Shaping a minibinder for adenosylmethionine decarboxylase

The site on this Thermodesulfobacteriota enzyme poses a mixed chemical problem. Its helices and loops set greasy side chains among charged ones, so a partner has to cover hydrocarbon while accommodating the polar groups next door. Our binder is a helical protein of 63 residues, and every mutation is made in it. All structures and outcomes here are computed, and none has been tested by experiment.

Target: MEGKTLLVNIYNVLPELLSSDEIVKLLLIRTIEAADMTPVLHTLQIAHFPIPVKDKGFRGEYGLSAGIVLIESHVYIHTWPEKNYMRYEMSSCKDFGEKKVLNVLKTILGNKIKIEYQAIPWEIKNE

Starting binder: QTMTLEELKKRFRESYERFKKNRDNDKDAARQFIELARIYSDEYEKISGDEEAEIYFFAAVIQ

Each variant is built from, and compared with, the working design, meaning the best one so far.

1. Ala59, in the binder's third helix, only grazes target Ile29 and Glu33. Does Ala59Leu enhance predicted binding? No, it is essentially unaltered, and the working design stays. Leucine rests on Ile29, but binder Ile55 and Ile62 each lose a contact, perhaps cancelling the gain.

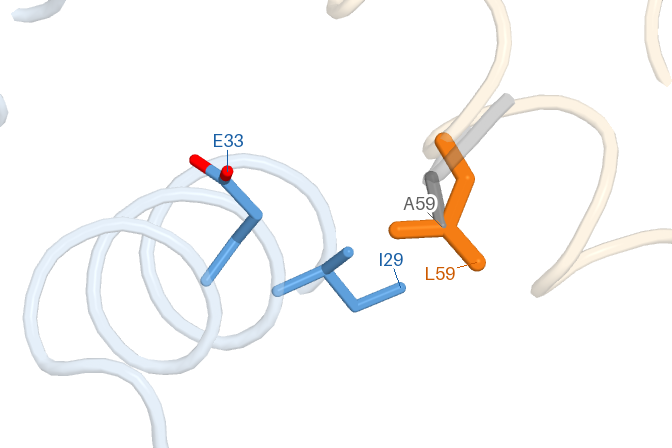
Ala59Leu beside target Ile29 and Glu33, with the old side chain gray, the new one orange and target residues blue. Here and below, any dashes link polar atoms that lie close in one sampled model; some don't hold up in repeat predictions, and the text doesn't count them.

2. Consider Ile34Gly with Tyr56Phe. Ile34, in the second helix, lies against target Glu16, Ser20 and Ile23, while Tyr56 meets target Leu41. Does the pair raise, lower or preserve predicted binding? It lowers it sharply, leaving no reliable docking. Glycine removes a packing side chain and may loosen the helix, though neither mutation is isolated.

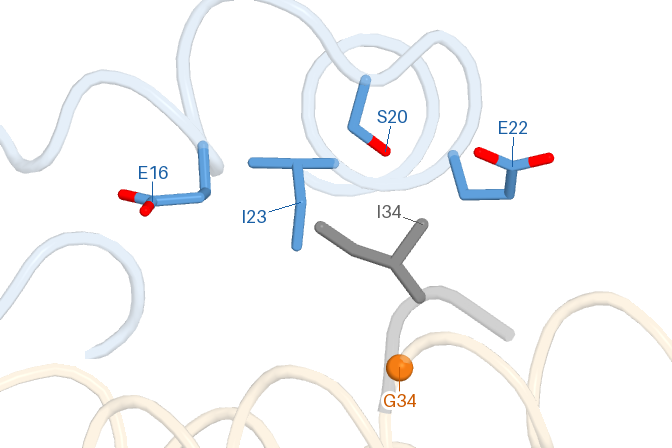
Ile34Gly, overlaid on the earlier pose, with target Glu16, Ser20, Glu22 and Ile23.

3. Tyr16, in the first helix, touches target Leu26, and Val61 has no lasting target contact. How do Tyr16Phe and Val61Ala affect the modelled bound state? They stabilise it, and both enter the working design. Phe16 meets target Ile108, binder Phe12 takes up Leu26, and Tyr56 gains target Ile29 and Pro39. Shedding a hydroxyl may suit these greasy surroundings, but the credit is shared.

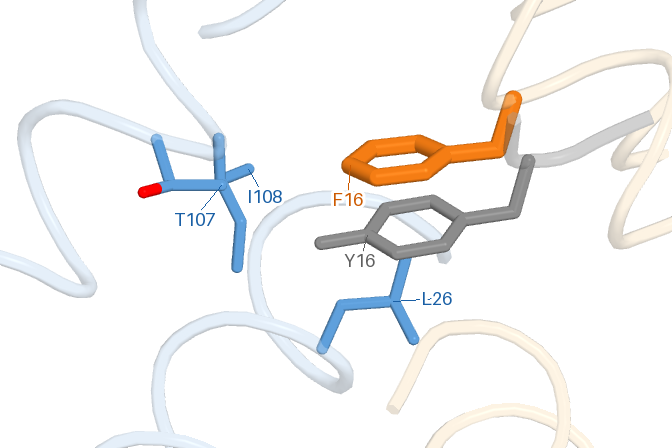
Tyr16Phe near target Leu26, Thr107 and Ile108.

4. Binder Arg38 sits near the like charge of target Arg59, and binder Ala59 now nestles against target Ile29 and Arg30. Does Arg38Lys with Ala59Leu enhance predicted binding? No, it reduces it. Lys38 reaches target Glu22, but Leu59 finds no steady partner, and the contacts just gained by Phe12 and Tyr56 disappear. The binder seems to shift its seating.

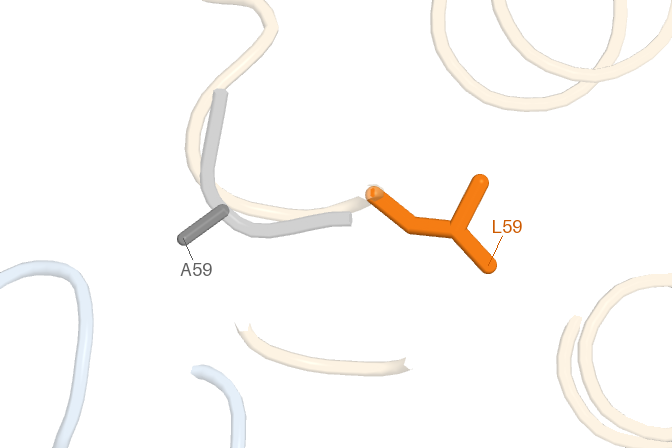
Ala59Leu, with the old binder overlaid on the new pose and no target residue near enough to draw.

5. Consider Phe33Trp with Glu52Asp. Phe33 leans on target Ile23, and Glu52 brushes target Leu41 and His42. What happens to predicted binding? It falls steeply, and no dependable complex emerges. Tryptophan may be too bulky here, or aspartate too short.

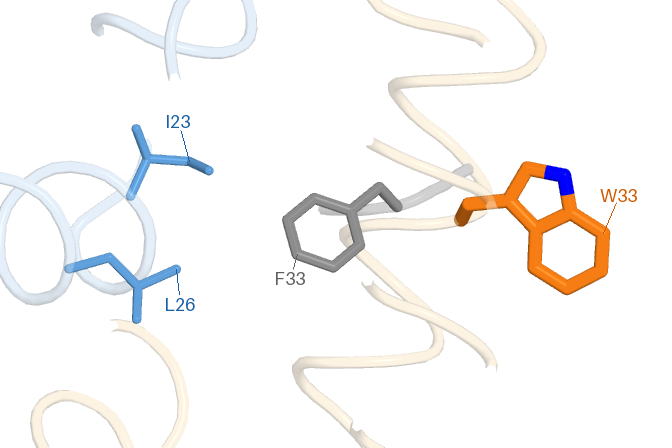
Phe33Trp, overlaid on the earlier pose, with target Ile23 and Leu26.

6. Binder Arg23 hydrogen-bonds to the backbone of target Thr107 and Ile108 and touches Gly110, while Phe33 covers target Ile23. How would you characterise the impact of Arg23Gln with Phe33Val? The modelled bound state is strongly destabilised, with no trustworthy placement. Glutamine lacks arginine's reach and charge, and valine offers less surface than a ring, so either could be responsible.

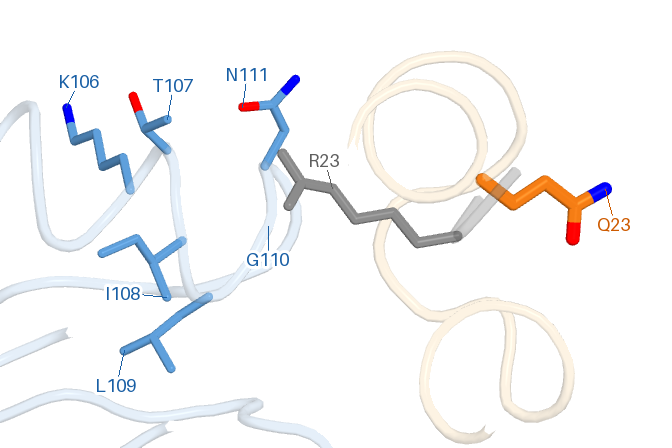
Arg23Gln beside target residues Lys106 through Asn111.

7. Phe16 contacts target Ile108, and Ile62 lies across target Leu26 and Arg30. Does Phe16Ile with Ile62Gln enhance predicted binding? No, it greatly reduces it, and the pose becomes uncertain. Losing a ring and adding a polar amide probably leaves the target's hydrophobic patch poorly covered.

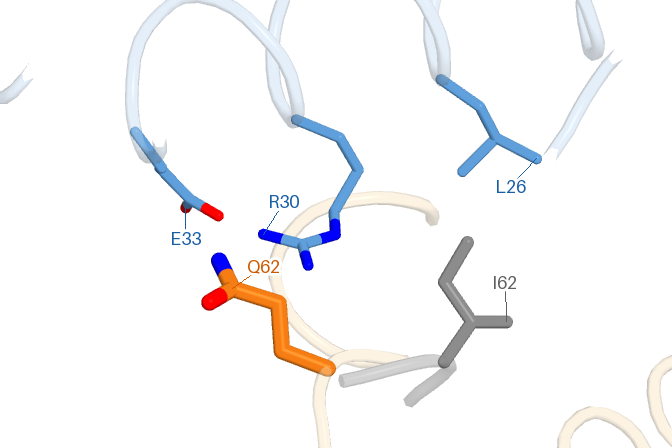
Ile62Gln, overlaid on the earlier pose, with target Leu26, Arg30 and Glu33.

8. Consider Ala59Leu alone in the present working design, where alanine touches target Ile29 and Arg30. Does it raise, lower or preserve predicted binding? It lowers it. Leucine meets Ile29 and Glu33, while Phe12, Ile55 and Tyr56 each give up a contact. A mutation tolerated in the starting binder now has a cost, plausibly because the helix sits more snugly.

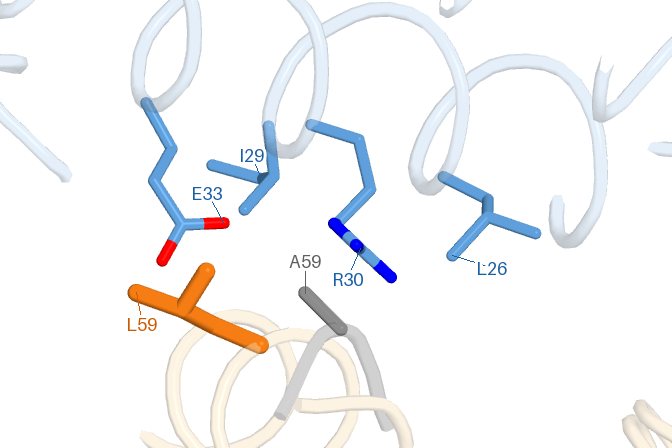
Ala59Leu among target Leu26, Ile29, Arg30 and Glu33.

9. Arg23 holds the backbone of target Thr107 and Ile108, and Ala59 faces target Ile29 and Arg30. What do Arg23Gln and Ala59Ile do to the modelled bound state? They destabilise it severely, and no convincing pose remains. Weaker hydrogen bonding and crowding by the branched isoleucine are both possible causes.

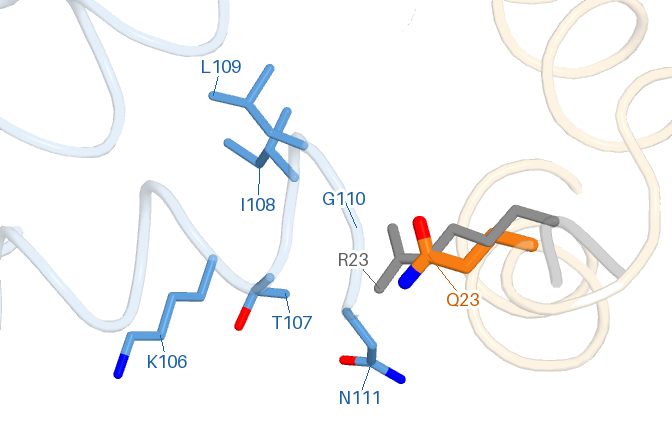
Arg23Gln with the target segment from Lys106 to Asn111.

10. Phe12 rests on target Leu26, while the binder's terminal Gln63 touches target Arg30 and hydrogen-bonds to Glu33. Does Phe12Val with Gln63His enhance predicted binding? No, it reduces it greatly. His63 keeps Arg30 but drops the hydrogen bond, and Val12, apparently too short, loses Leu26. Both losses may matter.

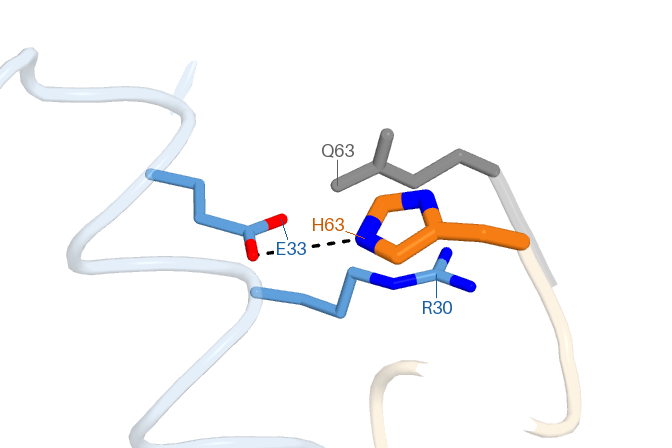
Gln63His beside target Arg30 and Glu33.

11. Consider Phe16Tyr with Arg23Pro, at residues that respectively touch target Ile108 and bond to the backbone there and at Thr107. Is predicted binding raised, lowered or preserved? It is lowered drastically, with no settled docking. The hydroxyl returns at position 16, while proline cannot donate arginine's hydrogen bonds and may distort the first helix.

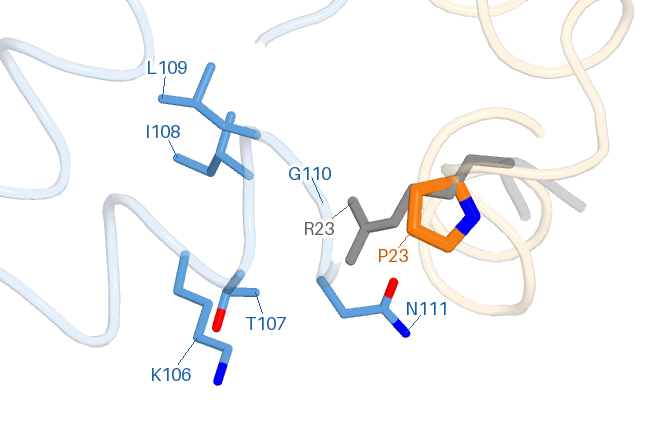
Arg23Pro near target residues Lys106 through Asn111.

12. Ala30 sits against target Leu17, and Ala59 against target Ile29 and Arg30. How do Ala30Leu and Ala59Glu affect the modelled bound state? It is heavily destabilised, and the binder cannot be placed reliably. Both alanines probably occupy tight spaces, and glutamate also brings charge up to Ile29.

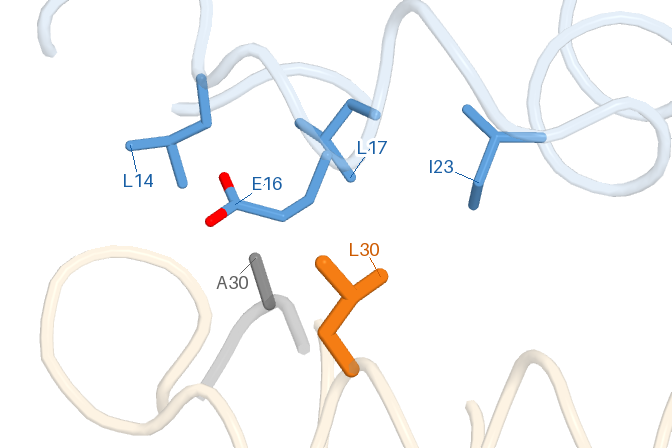
Ala30Leu among target Leu14, Glu16, Leu17 and Ile23.

13. Ile34 now contacts target Glu16, Leu17 and Ser20. Does Ile34Val enhance predicted binding? Yes, by a large margin, and it joins the working design. Valine keeps all these partners, and binder Ala30 gains target Glu16. Trimming one carbon may let the helix settle closer while retaining packing that glycine cannot supply.

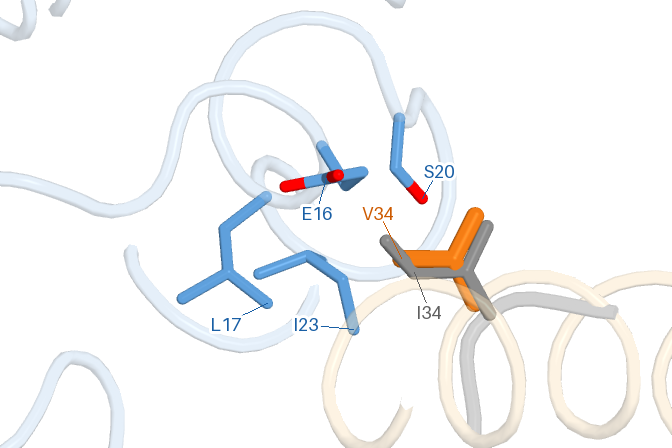
Ile34Val with target Glu16, Leu17, Ser20 and Ile23.

14. Consider Gln32Glu with Ile55Leu. Gln32 has no persistent target contact, and Ile55 touches target Lys25, Ile29 and Leu41. Does predicted binding rise, fall or hold? It rises, and both mutations are carried forward. Leu55 trades Leu41 for Leu44, while Glu32 stays out of contact. Leucine's shape may fit better, though the added charge could also contribute.

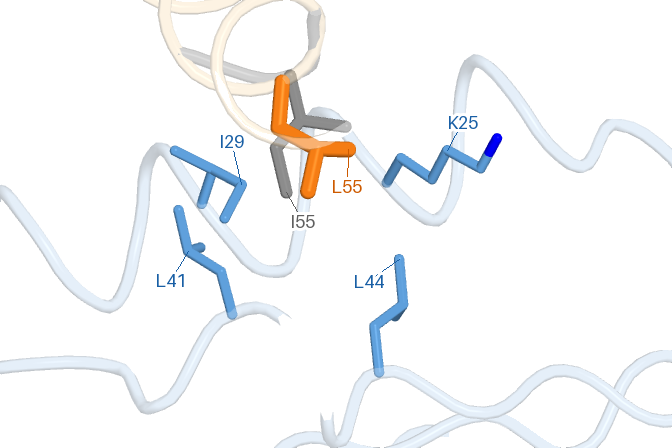
Ile55Leu among target Lys25, Ile29, Leu41 and Leu44.

15. Glu52 now lies on target Leu41 and hydrogen-bonds to the His42 backbone, while Ala59 still meets target Ile29 and Arg30. What is the impact of Glu52Leu with Ala59Trp? The modelled bound state is greatly destabilised. Leu52 touches His42 without the hydrogen bond, and Trp59 spans Ile29 and Pro39. Phe12, Phe19 and Ala30 lose contacts, suggesting that the binder is displaced.

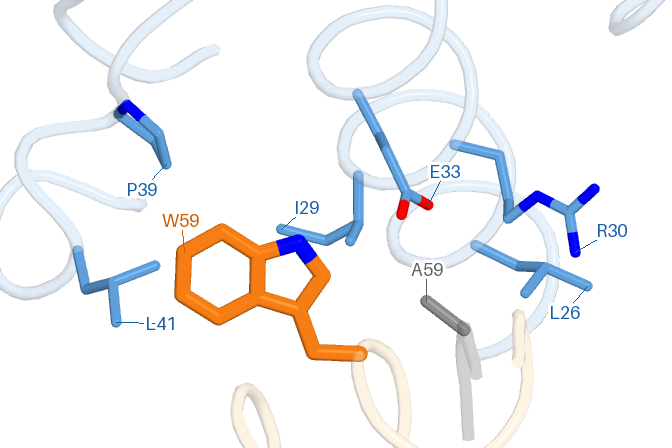
Ala59Trp with target Leu26, Ile29, Arg30, Glu33, Pro39 and Leu41.

16. Asp24, in a binder loop, touches target Lys112. Does Asp24Tyr enhance predicted binding? No, it reduces it sharply. Tyrosine spreads over target Thr107, Leu109, Gly110 and Asn111, but binder Arg23 loses its backbone hydrogen bonds. The ring seems to gain its contacts at its neighbour's expense.

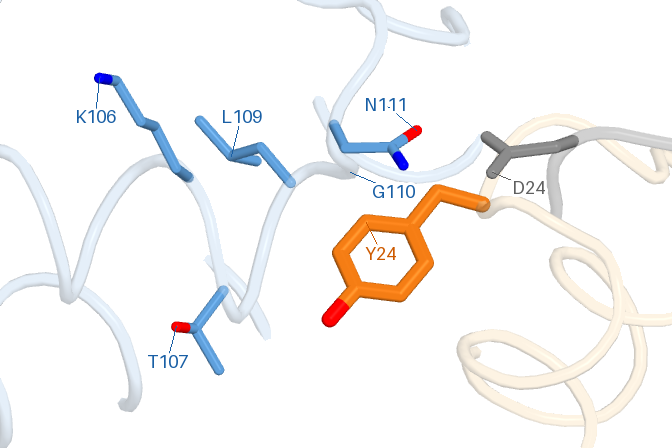
Asp24Tyr, with the old binder overlaid on the new pose, beside target Lys106, Thr107, Leu109, Gly110 and Asn111.

17. Consider Arg38Lys alone, where arginine just skims target Glu22. Does it raise, lower or preserve predicted binding? It roughly preserves it, and the working design keeps arginine. Lysine skims Glu22 too, as might be expected of a like-for-like charge at the rim.

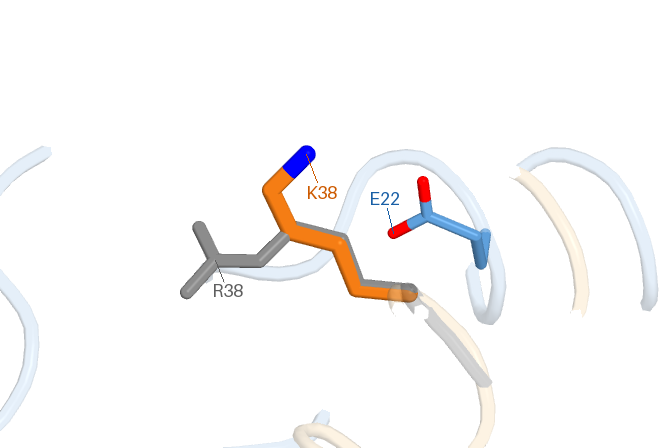
Arg38Lys near target Glu22.

18. Ala59 lies mid-helix against target Ile29 and Arg30. How does Ala59Pro affect the modelled bound state? It destabilises it strongly. Proline keeps both partners and adds Leu26, yet Phe12 loses Leu26 and binder Arg23 its bond to Ile108. A distorted third helix could explain these distant losses.

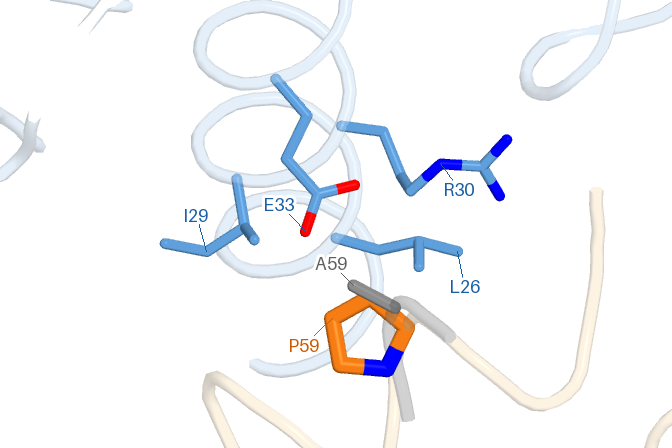
Ala59Pro among target Leu26, Ile29, Arg30 and Glu33.

19. Arg31 and Arg38 make only glancing contact with target Glu16 and Glu22, respectively. Does Arg31Lys with Arg38Tyr enhance predicted binding? No, it reduces it greatly. Lys31 still grazes Glu16, Tyr38 meets target Arg59, and Phe19 and Ala30 each lose a contact. Removing a positive charge near Glu22 may matter, but the contacts do not explain so large a drop.

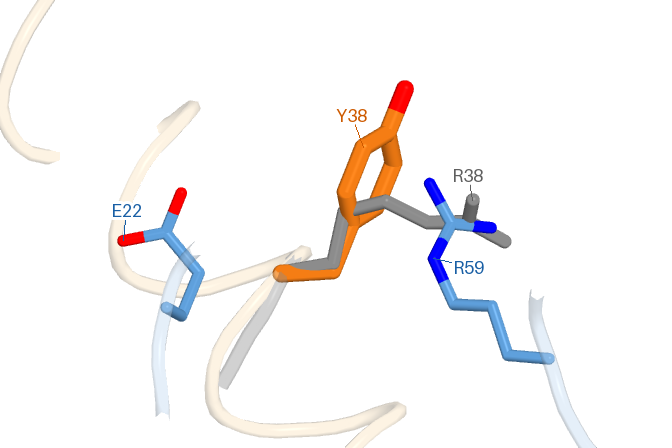
Arg38Tyr with target Glu22 and Arg59.

The best design overall comes from variant 14 and carries Tyr16Phe, Gln32Glu, Ile34Val, Ile55Leu and Val61Ala. Its interface is modelled with confidence, and its predicted binding is far better than the starting binder's.

Final binder: QTMTLEELKKRFRESFERFKKNRDNDKDAAREFVELARIYSDEYEKISGDEEAELYFFAAAIQ

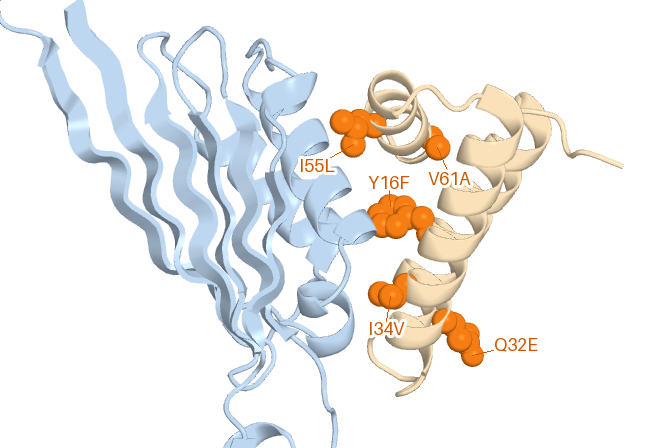
The final complex, with the target pale blue, the binder pale orange and side chains that differ from the start as orange spheres.

For this target, the predictions favor closely fitted hydrophobic side chains. Binder Phe12, Phe16, Phe19 and Phe33 cover target Leu26, Ile108, Leu17 and Ile23, respectively, while Leu55, Tyr56 and Ile62 pack around target Ile29 and Leu26. Where the chains come close, compact residues are preferred: valine at binder position 34, alanine at 59 and probably alanine at 30.

Polar groups frame this core. The predictions favor binder Arg23 reaching the backbone of target Thr107 and Ile108, with a small Asp24 beside it, Glu52 bonding to target His42, and Gln63 to target Glu33. Position 38 accepts arginine or lysine. Many of these preferences rest on paired mutations and remain tentative. The models argue against proline or glycine in the contact helices, bulk at positions 24 and 59, and any new contact that unseats the existing ones.